The target is the SAV-6107-like HEPN domain-containing protein from Corynebacterium.

Target sequence: MSTVVSATFYRAQDRKADFLSRAYGLLDQAHSYLRAGDLLLAVDCGYQAALRAAGARLVGGRARGSAWERLRRIDAAGARQAAHFQGWSAVRARAVVGLDIGKSATEVNIFLADVASFIEEVEGRLPLVA

Starting minibinder sequence: SILDTLRPILDYLLEFMAANSDVDSGDEADADGDEAPKRKKLKREVDPARALAAAIVKILKAQ

Modelled complex:
Amino acid sequence: MSTVVSATFYRAQDRKADFLSRAYGLLDQAHSYLRAGDLLLAVDCGYQAALRAAGARLVGGRARGSAWERLRRIDAAGARQAAHFQGWSAVRARAVVGLDIGKSATEVNIFLADVASFIEEVEGRLPLVA
Amino acid sequence: SILDTLRPILDYLLEFMAANSDVDSGDEADADGDEAPKRKKLKREVDPARALAAAIVKILKAQ
């Protein structure tokens, strides 16, 4: 079987790889902030990493709306992840402006683990059947 | 008091920022048609809101 891969497909793969690379970099940075005890920057960077993972999942789509709204409409896994990270939007807003977020280091660590899991899920969802 | 005046403003700004948290998604280059101007307009509104909220937080912490 012979398949012609379009220039559009290659640009989408490059865009997805770029989003994932940025997501991993932001997550590594978030872990460094957590180790240093800076919970606010850890949450902000972690949330930004999750946004990049959403971007990677959404490459090539033309759906309207915010990243979380678009992700929510793709499938059940996307809806779960969008709902989860949208639930952190208020916490992130406080972190961005330097307010206490009411989260322990343990809770932030779990949040970063959730971000890592989301990135891996998106990376592993390259045209999957299962 | 100044705290009583500023707190409702801060609460509003935090709610606005939370509702528009995906302005940092970095996907502006993928937006087309009507979505690209809307995303630029939203970022123009969110950046000043963050700056004002941060300034209010500094005032409240100085109390």

The structures and binding effects that follow, however plausible, are computed rather than measured.

## Design 1: L14E/S25E

For L14E/S25E, the predicted change in binding is a large decrease. In the starting binder, L14 in helix 1 rests against the target's A93, R94 and L99, while S25 in the loop has a backbone hydrogen bond to target R52. The variant cannot be placed reliably, so we have no new contacts to read. A charge on that largely nonpolar patch may be costly, but the substitutions come together. The starting sequence remains our working design.

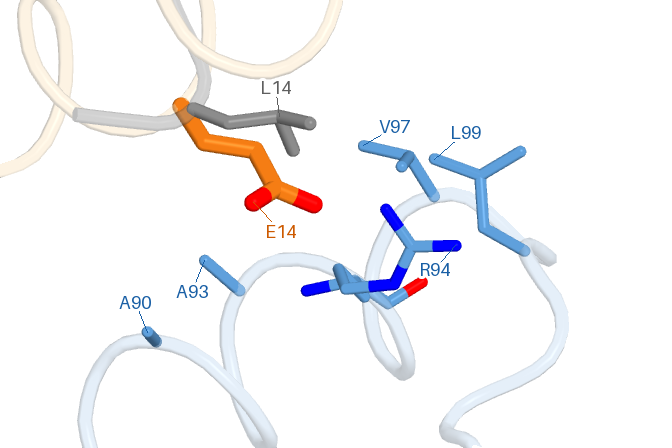
L14E laid onto the earlier pose near target A93, R94 and L99, with the old side chain gray, the new one orange and target residues blue. Dashes in these pictures mark polar contacts in a single prediction; the description keeps to bonds found in a majority of the models.

## Design 2: M17L/S25G/A29W

Versus the working design, M17L/S25G/A29W is predicted to bind about equally well. The loop's new tryptophan reaches target F19, G55 and A67. However, L17 only grazes the surface that methionine covered, G25 lacks the bond to target R52, and the loop's salt bridges to target R15 and R70 disappear. Gains and losses may cancel, and we keep none of it.

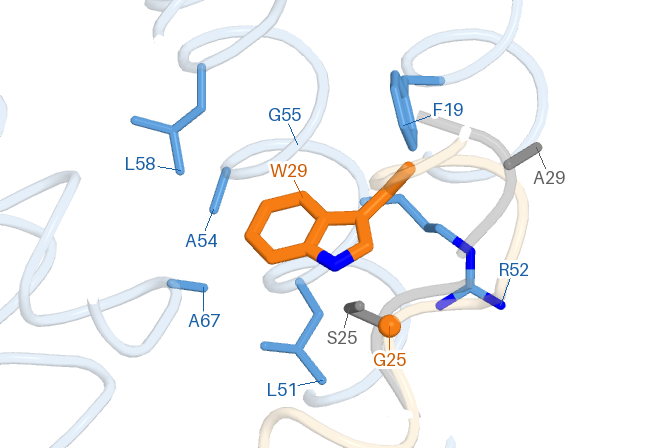
A29W and S25G near target F19, R52, G55 and A67, with the old binder laid onto the new pose.

## Design 3: S25D/P48E

The S25D/P48E variant shows improved predicted binding to the target. Loop position 25 trades its backbone bond with target R52 for a salt bridge to target R70, which previously paired with binder D27. Position 48, in helix 2, has no lasting contact before or after. An acid suits this arginine-rich surface, though we cannot separate the two substitutions. Both enter the working design.

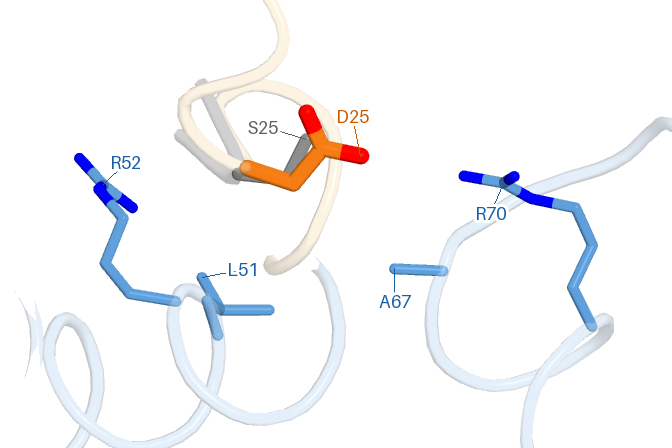
S25D among target L51, R52, A67 and R70.

## Design 4: D27L/D30E/K38R

The computed effect of D27L/D30E/K38R on binding is neutral. In the loop, D27 gives up a salt bridge to target R15 and contact with F19, and the leucine meets target L51 instead. Binder E30 still pairs with R15, D24 gains a bridge to target R52, and position 38 in helix 2 stays unengaged. It looks like an even trade, and the working design stands.

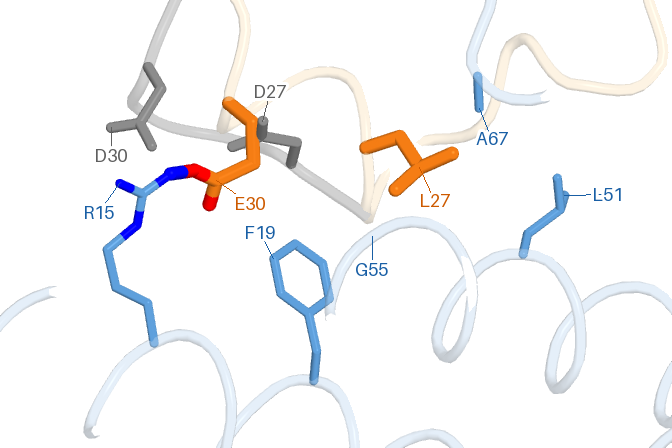
D27L and D30E with target R15, F19 and L51.

## Design 5: S21L/D25M/D30Q

With S21L/D25M/D30Q, predicted binding decreases. S21, late in helix 1, hydrogen-bonds to target Y47 and has a backbone bond to R92; leucine simply leans on target R92 and A93. Next door, binder D22 loses its hold on target S66 and A67. The loop substitutions also remove salt bridges to target R70 and R15. Any of these polar losses could matter, and we set the variant aside.

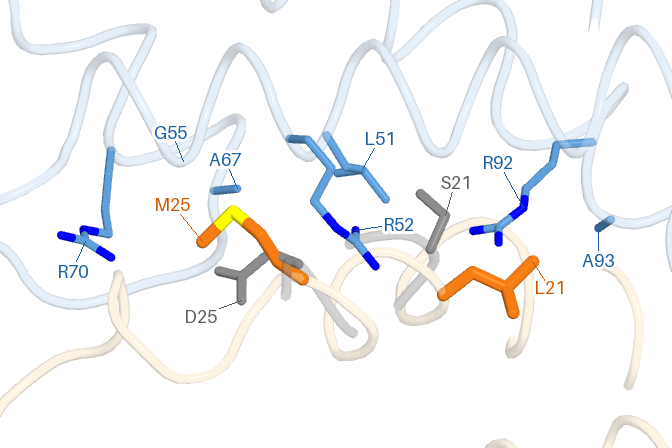
S21L and D25M near target L51, R70, R92 and A93.

## Design 6: P8A/D27L/A53G

Compared with the working design, P8A/D27L/A53G is expected to bind about as well. Binder L27 lies against target F19 and G55, exchanging a salt bridge for nonpolar contact. Position 8 in helix 1 stays out of the interface, and position 53 in helix 2 only brushes target V97 either way. Nothing is carried forward.

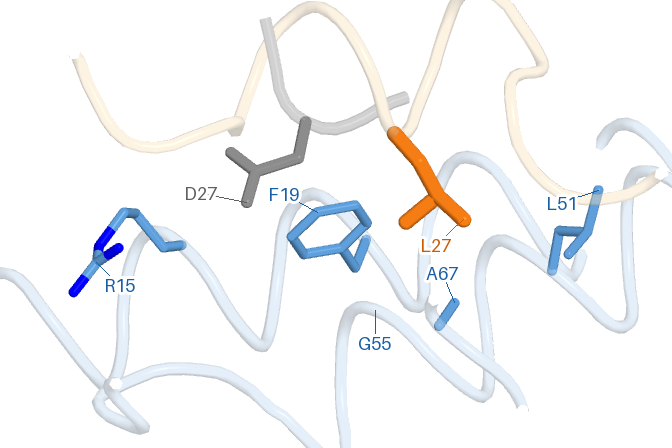
D27L beside target R15, F19 and G55.

## Design 7: S21L/D24Q

The S21L/D24Q variant shows reduced binding in the prediction. Again, leucine at binder position 21 loses the hydrogen bonds to target Y47 and R92, and in the loop Q24 drops the backbone bond to target R52. Both designs containing S21L fare worse, which suggests that this site prefers a small polar side chain, although neither tests it alone. The working design is unchanged.

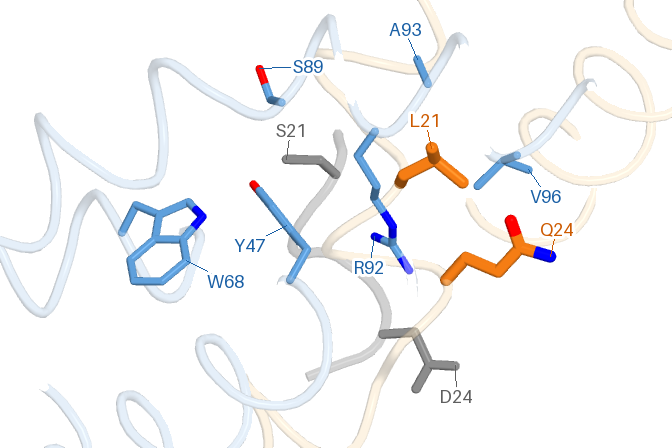
S21L and D24Q with target Y47, S89, R92 and A93.

## Design 8: L14Q/D25I/D30M

The modelled effect of L14Q/D25I/D30M on binding is neutral. Binder Q14 stays against target A93 and R94 and hydrogen-bonds to their backbone, so an uncharged polar residue seems acceptable here. The loop loses salt bridges, but I25 finds target F19 and L51, and M30 finds F19, G55 and L58. Nonpolar contact plausibly compensates, and we stay with the working design.

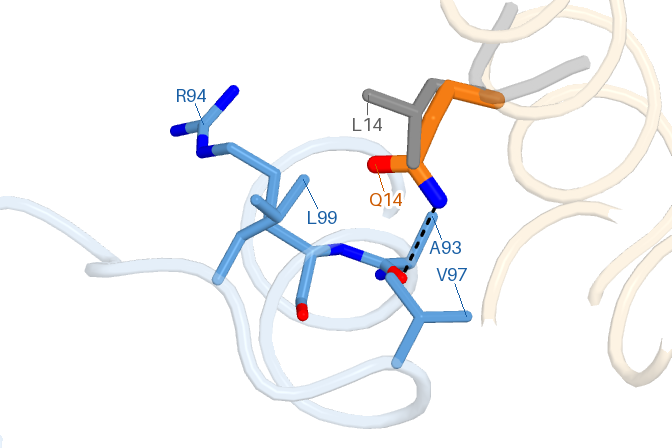
L14Q against target A93, R94, V97 and L99.

## Design 9: M17A/D25S/D27A

For M17A/D25S/D27A, we see essentially no change in predicted binding. Alanine at binder position 17 gives up most of methionine's contact with target A93, V96 and V97. In place of their salt bridges, loop positions 25 and 27 now touch target L51 and make a backbone bond to R70, respectively. The contacts do not explain why these losses cost so little. The substitutions are not kept.

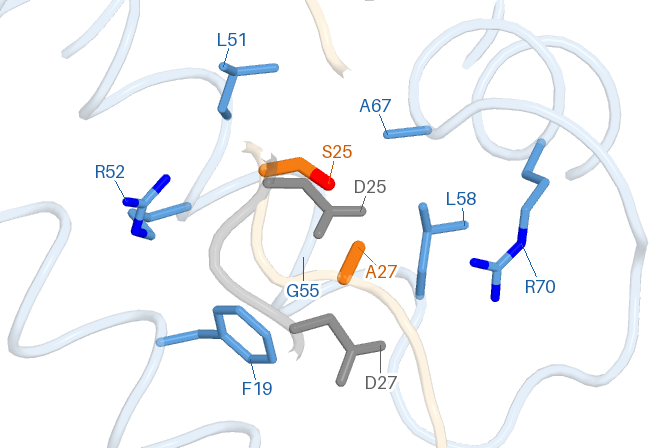
D25S and D27A near target F19, L51 and R70.

## Design 10: A18R/S21N/A53S

Against the working design, A18R/S21N/A53S is computed to bind equally well. In helix 1, R18 retains alanine's contact with target S89 and A90. Binder N21 loses the hydrogen bond to target Y47, but keeps the backbone bond to R92 and bonds to S89, consistent with a preference for polar groups here. Binder S53 settles against target V97, while M17 loses some contact. We keep the working design.

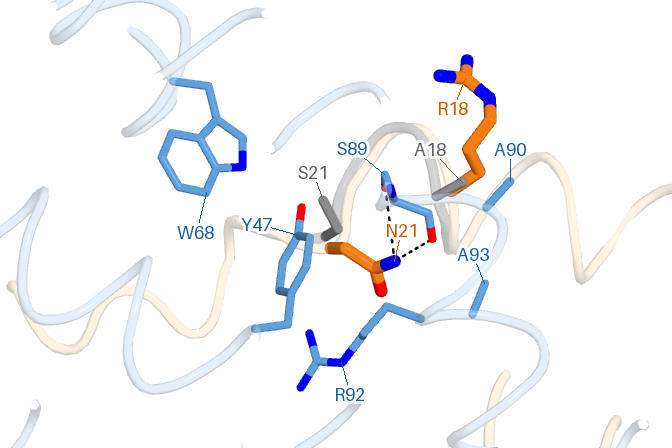
S21N and A18R with target Y47, S89, A90 and R92.

## Design 11: M17I/D27L/A53G

The predicted effect of M17I/D27L/A53G on binding is favorable. Binder L27 gives up the salt bridge to target R15 and covers F19, G55 and L58, a nonpolar patch well suited to leucine. I17 contacts only target A93, and G53 still skims target V97.

Recall that D27L and A53G were neutral alongside P8A. The difference may lie in isoleucine at 17, or in retaining proline at 8; the contacts do not settle it. All three substitutions join the working design.

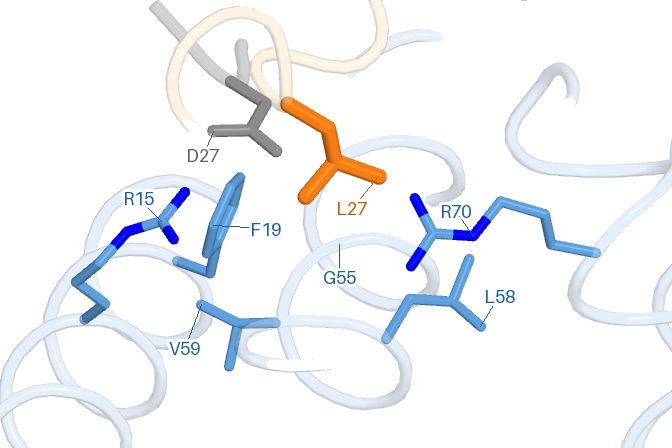
D27L among target R15, F19, G55 and L58.

## Design 12: K38R/K61R

The K38R/K61R variant shows unchanged predicted binding. Both substitutions preserve positive charge in helix 2. Position 38 still has no stable partner, and R61 loses lysine's hydrogen bond to the backbone of target G98. That bond appears dispensable here, and neither arginine is adopted.

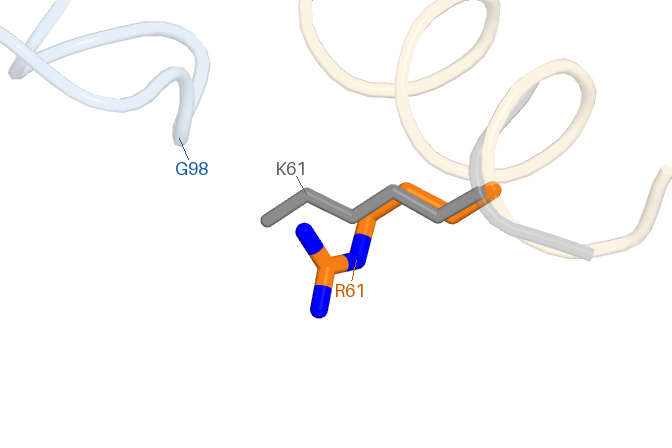
K61R beside target G98.

## Design 13: D30E/A31M

For D30E/A31M, the computed change in binding is a decrease. Loop position 30 exchanges its salt bridge with target R15 for contact with F19, and M31 newly reaches target L58 and A67. Meanwhile, binder D25 leaves A67, and D24 swaps its backbone bond to target R52 for a salt bridge. The rearranged loop may cost more than methionine adds, and we leave this pair behind.

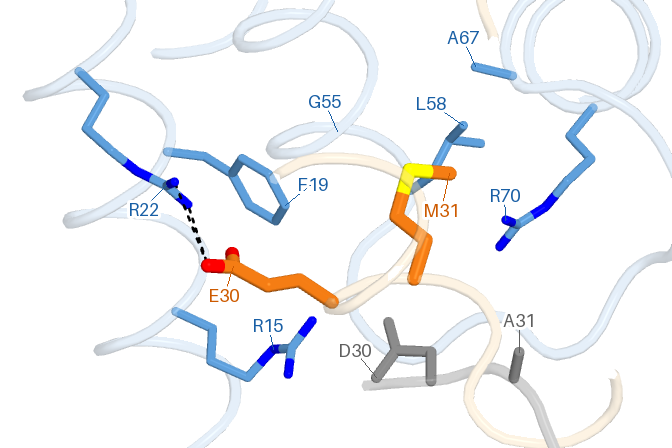
D30E and A31M near target R15, F19, L58 and A67, with the old binder laid onto the new pose.

## Design 14: D25F/A29E

Versus the working design, D25F/A29E is predicted to bind worse. The phenylalanine extends from target A67 onto G55 and L58, and binder L27 loses G55. Likewise, E29 pairs with target R15 while binder D30 loses that pairing. The newcomers seem to compete for sites the loop already occupies, and neither is retained.

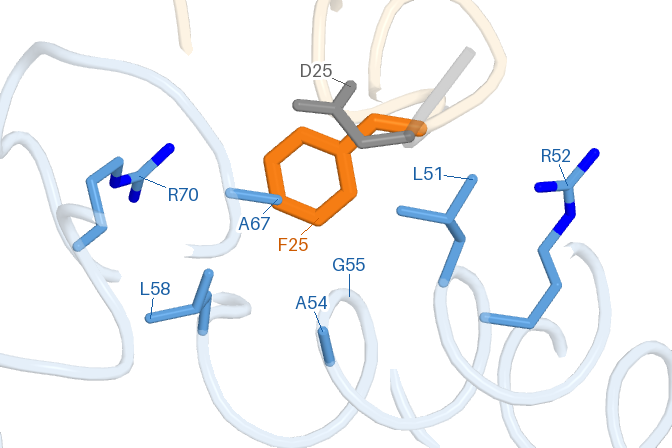
D25F with target G55, L58 and A67.

## Design 15: A18V/D34Q

The A18V/D34Q variant shows about the same modelled binding. Valine sits against target S89 and A90 just as alanine does. In helix 2, Q34 loses the salt bridge to target R64, and elsewhere binder L14 slips off target R94. These losses appear tolerable, but with no gain the working design stays.

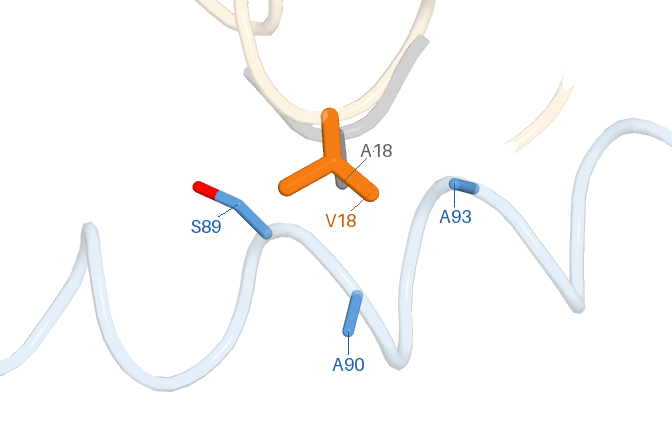
A18V against target S89, A90 and A93.

## Design 16: A18N/G26F

The expected effect of A18N/G26F on binding is detrimental. Binder N18 adds hydrogen bonds to target S89 and A90, and F26 presses on target R52, but D24 loses its backbone bond to that arginine. Since position 18 accepted arginine and valine in other designs, one reading is that the loop needs glycine's flexibility at 26. That remains an inference, and both substitutions are dropped.

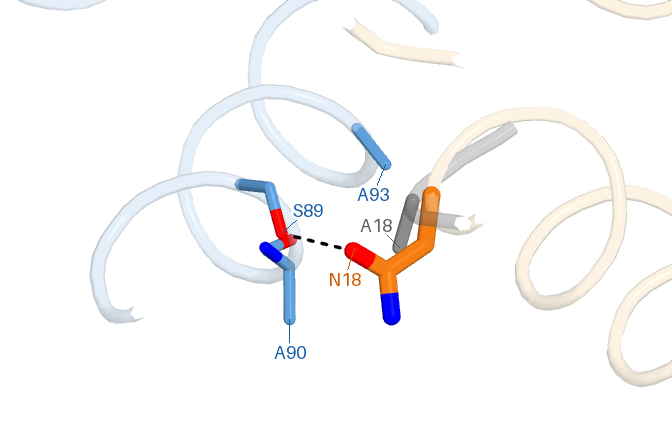
A18N beside target S89, A90 and A93.

## Design 17: A54F/V57Y

With A54F/V57Y, computed binding decreases. In helix 2, F54 touches target V97 as alanine did. Y57 keeps target L99 but shifts from V97 to G98, and binder K61 loses its bond to the G98 backbone. Losing that bond was harmless in design 12, so the likelier trouble is aromatic bulk where the helix lies close to the target. We retain the smaller residues.

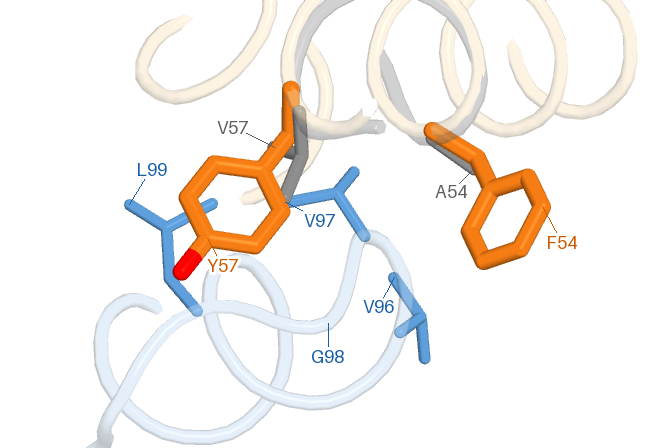
V57Y and A54F along target V96, V97, G98 and L99.

## Design 18: D30E/A31M/K61R

Relative to the working design, D30E/A31M/K61R is predicted to bind worse. This time E30 keeps the salt bridge to target R15 and R61 keeps the bond to target G98, while M31 only grazes target G65 and R70. As in design 13, binder D24 loses its backbone bond to target R52 and D25 leaves target A67. A disturbed loop therefore fits both results better than a missing salt bridge does. The variant is set aside.

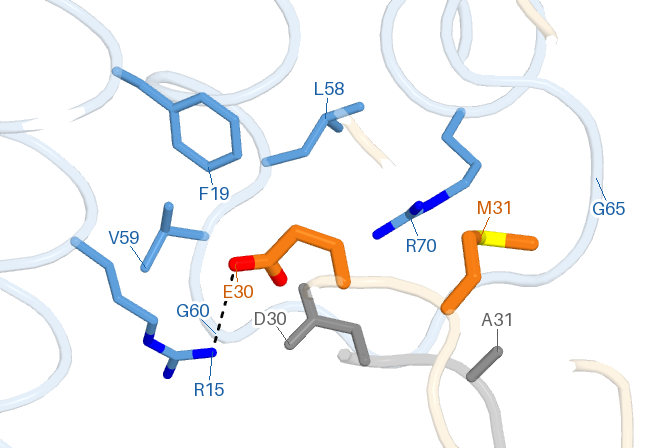
D30E and A31M with target R15, F19, G65 and R70.

## What the target wants

The best design overall is design 11, which carries M17I/S25D/D27L/P48E/A53G. It is predicted to bind far better than the start, and its interface is modelled with confidence.

Final sequence: SILDTLRPILDYLLEFIAANSDVDDGLEADADGDEAPKRKKLKREVDEARALGAAIVKILKAQ

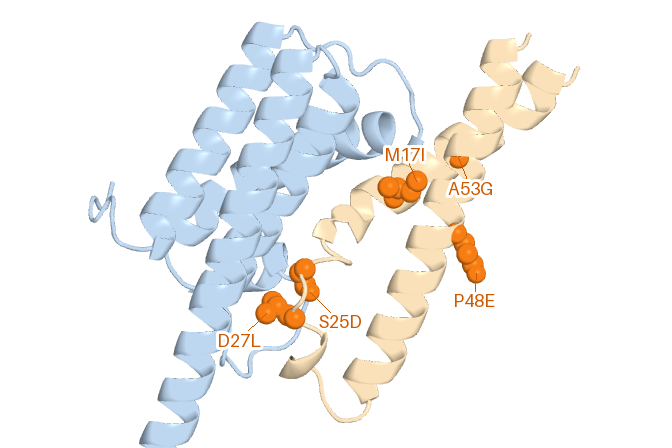
The whole final complex, with the target pale blue, the binder pale orange and side chains that differ from the start as orange spheres.

The predictions favor modestly sized nonpolar side chains along the target's stretch from S89 to L99. The binder supplies L14, I17 and A18 from helix 1, and A54 and V57 from helix 2, with some latitude at 17 and 18. At the end of helix 1, they favor small polar residues: S21 hydrogen-bonds to target Y47, S89 and R92, and D22 to target S66 and the backbone of A67 and W68.

In the loop, they favor a leucine at 27 on target F19, G55 and L58, surrounded by acids. Binder D30 pairs with target R15, D32 with R62 and R64, and the nearby helix residues D34 and E35 with R64. D24 keeps its backbone bond to target R52, and D25 ends up against target A67, without its earlier salt bridge.

The warnings all come from combined substitutions, so they are tentative. The predictions argue against an acid at binder position 14, leucine at 21, and paired aromatics at 54 and 57. Once L27 is in place, they also disfavor bulky nonpolar residues at 25, 26 or 31, where new contacts come at the expense of existing ones.